The starting design was a 63-residue minibinder that laid its third strand along a strand of its target, an archaeal CBS domain-containing protein. Its first two strands rested against a helical patch, and its own helix reached a target loop.

Target sequence: MLVRDVMVNDVVSVDAEATLNETCRIMGEKHVGSVIVTKSGKPEGIFTERDLLSKVITKNVDIGRGRVKDYMSAPLTVIRPDYELKEAARAMTQLHIRRLPVVENDRLVGIITSSDIVRAIANDPLEI

Starting binder: QERELRLVRRIRGEDSTLYVFAFGNYRYIYIVPNDDDDDDDERVERAMRELLREIYEAARRRQ

The two are predicted to dock like this:
């Protein structure tokens, strides 16, 4: 079972010049805990709920003026879609990360989370 | 082109070794099957060459 078999292809992303307010509204509307931040379509970083709490809210940043690029986490740690699902799970546990952007040919093609892996294993543990 | 590929992490598993390489704006996870004939340095060097080849091939396709 490969990363491509489990990943979510509809990656929620925002432009690097988006305001924090716009970014948070998208996260809320799409029910995601993070978004990929892009510049000219290219993934540059990730903005998470943890970033919001630790870098924005607790610092009293004006979310109407602040831009997501200035508060995101970078660089991204990325994986190819042709790796085994077990190796993605291992990477998440050993690197202490729960979300891996999936990149092929320098393009964001999906995102895989630890929850996605658990769900896939629970539903079809003997996928062939 | 002038960016340097750098090994950040190396984590051995039973059947494969997981590398994390920094290059440009990304940290790439690269997974290599263990080979009985290779030592650690050879696996790292091979993984680095393969990753660079993939990056350059992707750049060529974009023209």

Binder Arg27 and Ile29 paired with the backbone of target Leu76 and Val78, while the Ile29 side chain settled among mostly hydrophobic residues. All structures and binding outcomes here were computed, with no experimental measurements behind them. Each design was built from, and compared with, the best so far, called the template.

The first replacement, Y28Q, changed a third-strand tyrosine that leaned on target Val78. The prediction suggested poorer binding. Gln28 only grazed target Val78, Ile79 and Arg80, probably because a flexible amide could not cover that surface as the ring had.

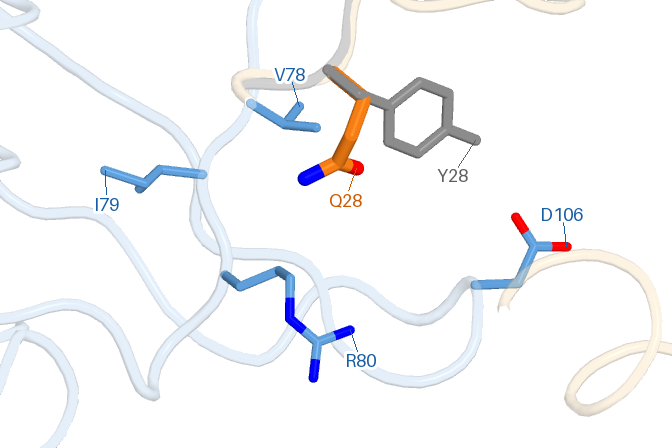
Y28Q near target Val78, Ile79, Arg80 and Asp106, with the old side chain gray, the new one orange and target residues blue. Only one of the repeated predictions is pictured each time, with dashes for its possible hydrogen bonds; some don't hold up in repeat predictions, and the text doesn't count them.

R9Y+R27A replaced a first-strand arginine touching target Leu95 and a third-strand arginine lying over target Pro75 and Thr77. Predicted affinity was neither raised nor lowered appreciably. Tyr9 still met Leu95, and Ala27 gave up Pro75 but kept Thr77 and the strand pairing, which needs no long side chain.

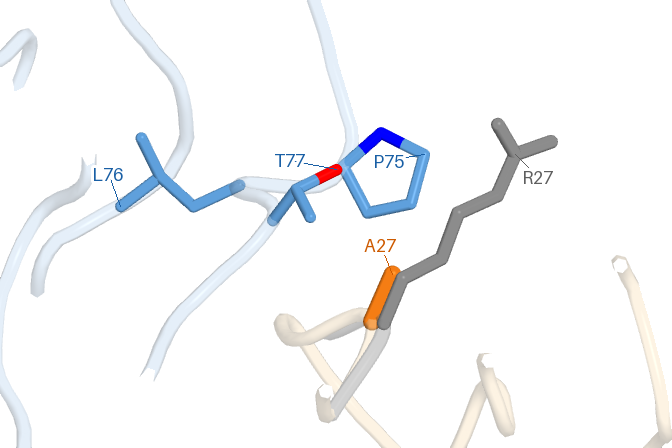
R27A beside target Pro75, Leu76 and Thr77.

L18F+E54S changed a second-strand leucine resting on target Ala91 and a helix glutamate that formed a salt bridge with target Arg80. Introducing the pair left modelled affinity essentially unchanged. Phe18 spread across target Arg90, Ala91, Gln94 and Leu95, while Ser54 made no lasting contact. A gain may have offset a loss, or neither mattered much.

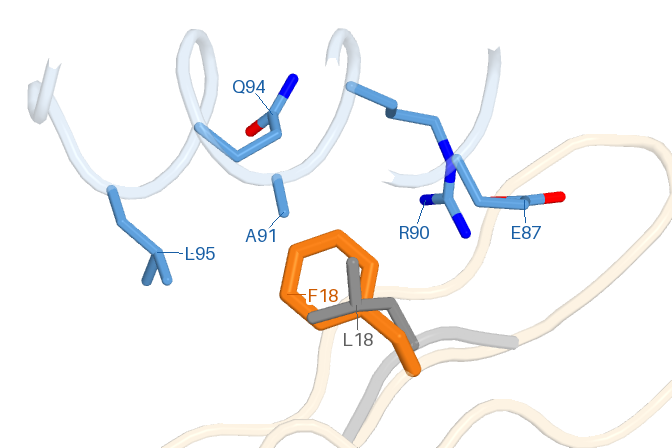
L18F with target Glu87, Arg90, Ala91, Gln94 and Leu95.

Y26H+I29W altered the third strand, where Tyr26 had touched target Pro43, Leu76 and Val78, and Ile29 had nestled against target Thr77, Ile79, Leu95 and Leu100. With these replacements, the binder was predicted to grip far worse. It could not be placed reliably on the target. Tryptophan may have been too bulky for the site, though the two effects were not separated.

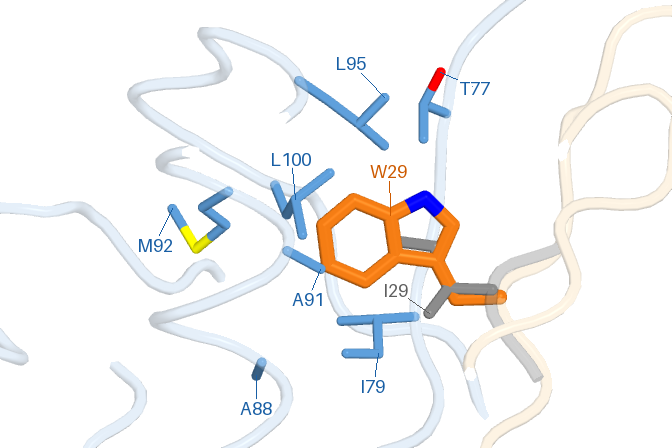
I29W among target Thr77, Ile79, Ala91, Leu95 and Leu100.

R27A on its own shortened the side chain that had covered target Pro75 and Thr77. In the modelled complex, it bound about as favorably as the template. The backbone hydrogen bonds to target Leu76 and Val78 survived, as did the Thr77 contact, suggesting that the rest of the arginine added little.

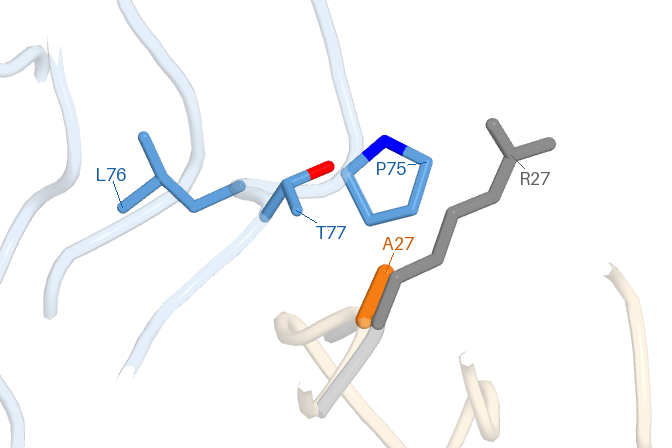
R27A against target Pro75, Leu76 and Thr77.

Y28D+E54R exchanged the ring on target Val78 and the glutamate paired with target Arg80. The calculation pointed to weaker binding. Asp28 scarcely reached Val78, and Arg54 put a positive charge beside Arg80. Lost packing, as with Y28Q, and charge repulsion could both have contributed.

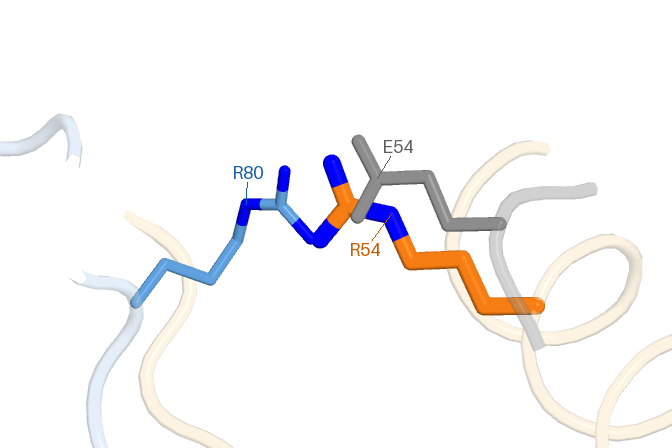
E54R next to target Arg80.

N25F+R27A replaced a loop asparagine hydrogen-bonded to target Glu44, along with the arginine over target Pro75 and Thr77. Relative to the template, expected affinity stayed about level. Phe25 lay against Glu44 and its backbone bonded to target Leu76, while Ala27 preserved the strand pairing. The new contacts may have made up for those given up.

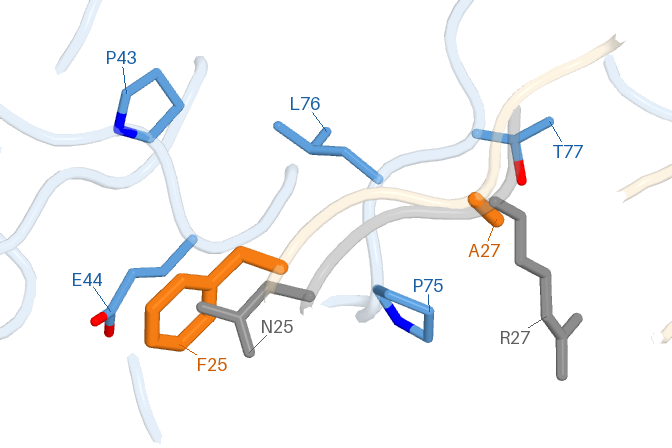
N25F+R27A with target Pro43, Glu44, Pro75, Leu76 and Thr77.

I31W+A58H changed a third-strand isoleucine that touched target Tyr83 and Glu87, and a helix alanine against target Asn105. These replacements decreased the computed affinity. His58 stayed on Asn105, but Trp31 kept only Glu87, and the hydrogen bond with Tyr83 moved from the backbone of binder residue 31 to that of Ile29. The large ring may have unsettled the strand, although the histidine could share the blame.

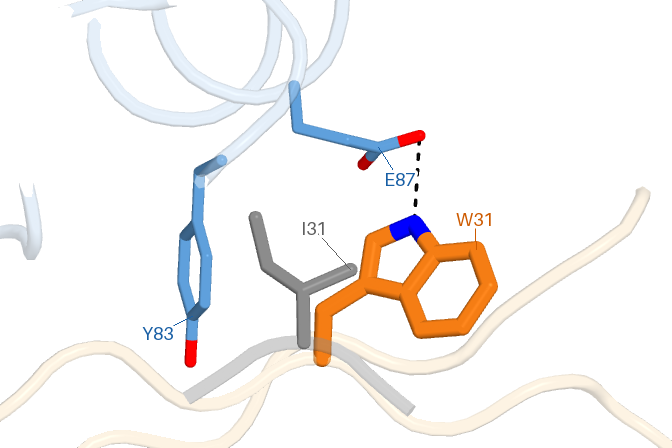
I31W beside target Tyr83 and Glu87.

I31L swapped that same isoleucine, on target Tyr83 and Glu87, for its isomer. The binder was predicted to hold on about as well. Leu31 retained both contacts and the backbone bond to Tyr83, so a similarly sized aliphatic side chain apparently sufficed.

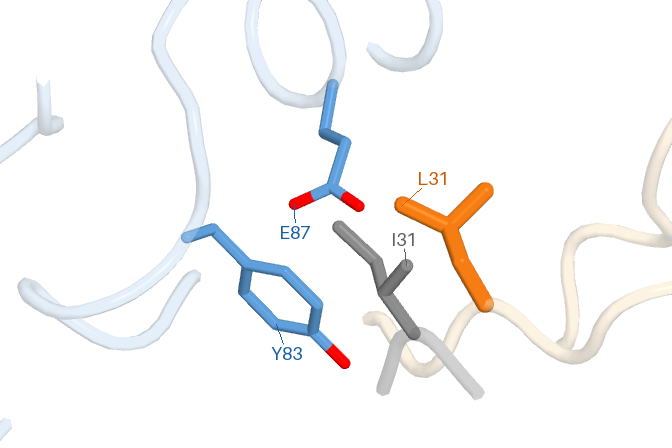
I31L beside target Tyr83 and Glu87.

I29F put a ring where isoleucine had fitted against target Thr77, Ile79, Leu95 and Leu100. In the computed complex, this design bound less favorably than the template. Phe29 reached target Tyr83 and Ala91 but lost Thr77, Leu95 and the backbone bond to Val78, and binder Ile31 came away from Tyr83. The extra bulk seemed to be accommodated at the expense of strand pairing.

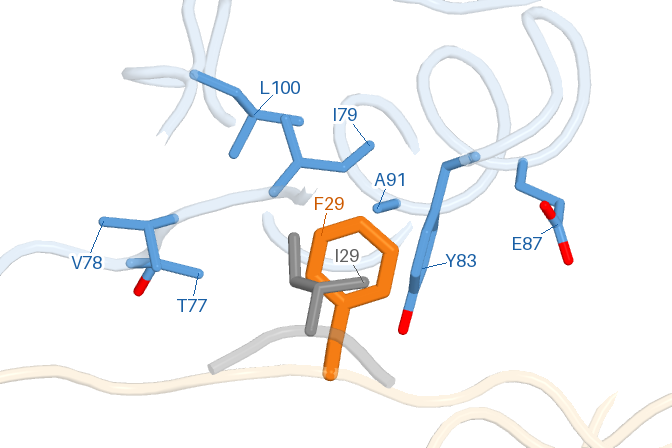
I29F among target Val78, Ile79, Tyr83, Ala91 and Leu100.

S16H replaced a second-strand serine hydrogen-bonded to target Glu87. Modelling suggested much the same binding. His16 lost that bond and rested on target Arg90 instead, plausibly an even trade.

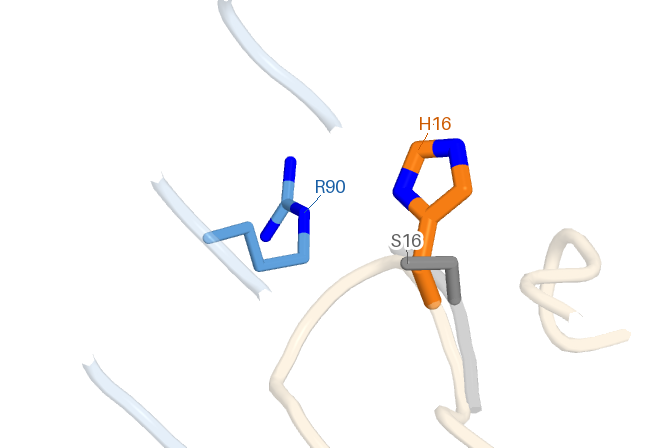
S16H near target Arg90, with the old binder superimposed on the new pose.

L18K placed a charge where leucine had touched target Ala91. Predicted affinity neither rose nor fell noticeably. Lys18 kept that contact and formed a salt bridge with target Glu87, which may only have repaid the cost of drawing the charges out of water.

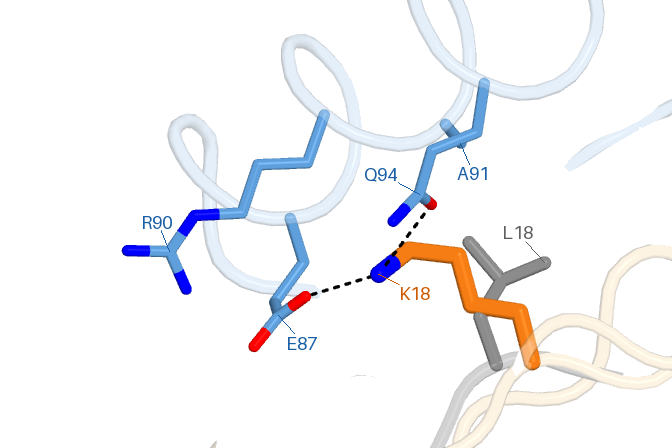
L18K with target Glu87, Arg90, Ala91 and Gln94.

S16T added a methyl group to the serine bonded to target Glu87. The replacement increased predicted affinity, and this design became the template. Thr16 kept the Glu87 bond and also hydrogen-bonded to target Arg90, including through its own backbone. Threonine retains the hydroxyl and favors strand geometry, so it probably held this segment better positioned against the target helix.

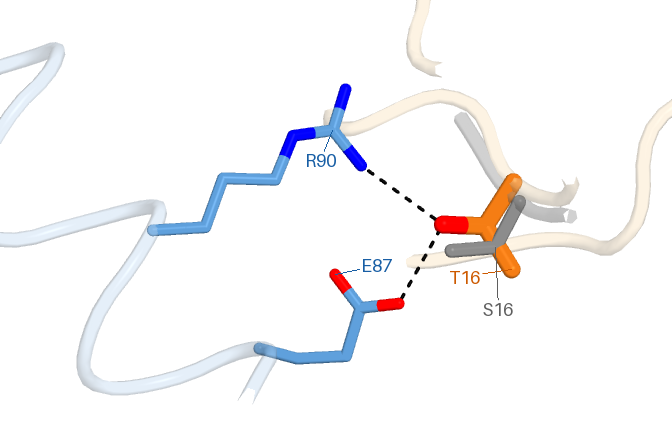
S16T with target Glu87 and Arg90.

Y26V+D38E, built on S16T, changed a tyrosine then touching target Leu76, Val78 and Val103, and a loop aspartate with no persistent target contact. With both, the binder was expected to grip better, and they were carried forward. Val26 touched only Val78 and Glu38 remained unengaged, but binder Asn25 gained a backbone bond to target Leu76, and binder Tyr28 a hydrogen bond to target Asp106. A compact, strand-favoring valine may have helped its neighbors settle, though neither replacement was tried alone.

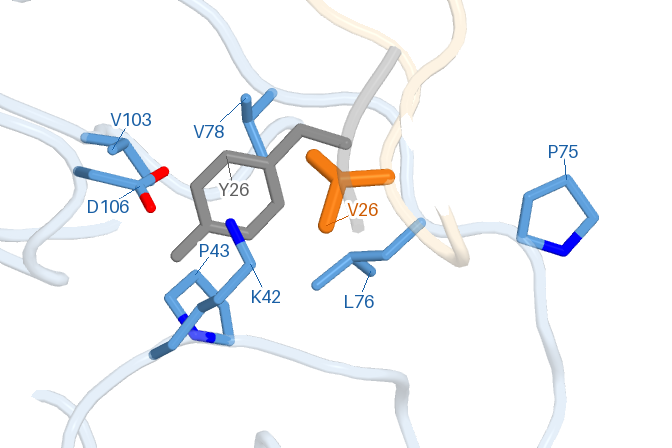
Y26V near target Pro43, Leu76, Val78, Val103 and Asp106.

L18I, made in this new template, reshaped the side chain on target Ala91. The modelled design bound about as favorably as before. Ile18 added contact with target Arg90, but as with phenylalanine and lysine here, touching more brought no evident advantage.

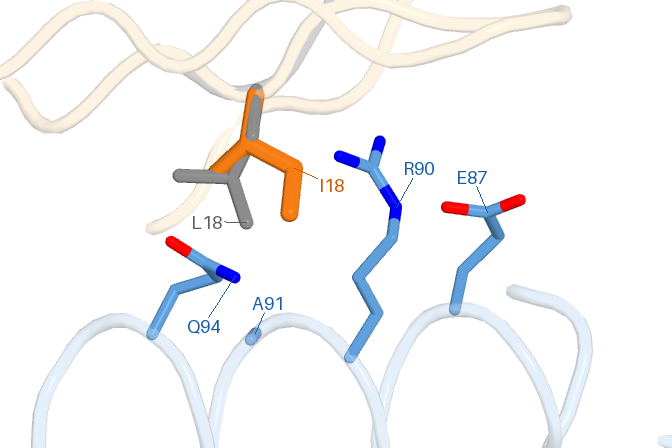
L18I with target Glu87, Arg90, Ala91 and Gln94.

L5V shortened a loop leucine that had no stable contact with the target. The prediction indicated essentially unchanged binding. Val5 also stayed off the interface, the likely reason it made so little difference.

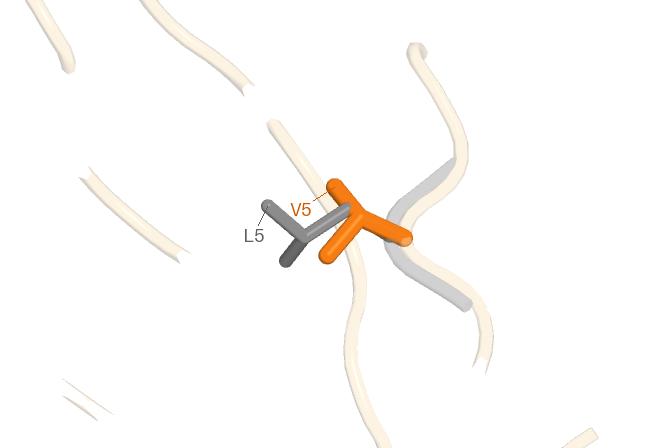
L5V, with no target residue near enough to draw.

The best design overall was S16T+Y26V+D38E. It was predicted to bind far better than the start, with a confidently modelled interface.

Final binder: QERELRLVRRIRGEDTTLYVFAFGNVRYIYIVPNDDDEDDDERVERAMRELLREIYEAARRRQ

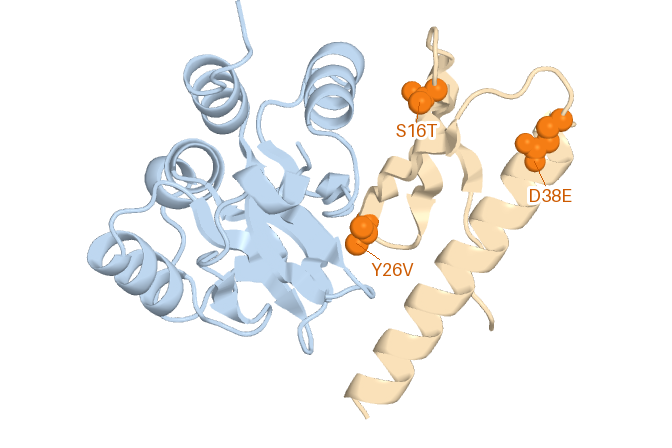
The final complex, with the target pale blue, the binder pale orange and the S16T, Y26V and D38E side chains as orange spheres.

The predictions favored a binder whose backbone paired cleanly with target Leu76 and Val78. Along that binder strand they preferred tyrosine at 28 over Val78, isoleucine at 29 against Ile79, Leu95 and Leu100, and isoleucine or leucine at 31 beside Tyr83. Valine suited position 26, at least alongside Glu38, and alanine was enough at 27. Facing the target helix, they favored threonine at binder position 16, bonding to both Glu87 and Arg90, while position 18 accepted varied side chains that kept contact with Ala91.

They disfavored smaller polar residues at binder position 28 and aromatic bulk at 29. Tryptophan at 31 and a positive charge facing target Arg80 also looked best avoided, though each was seen only alongside another replacement.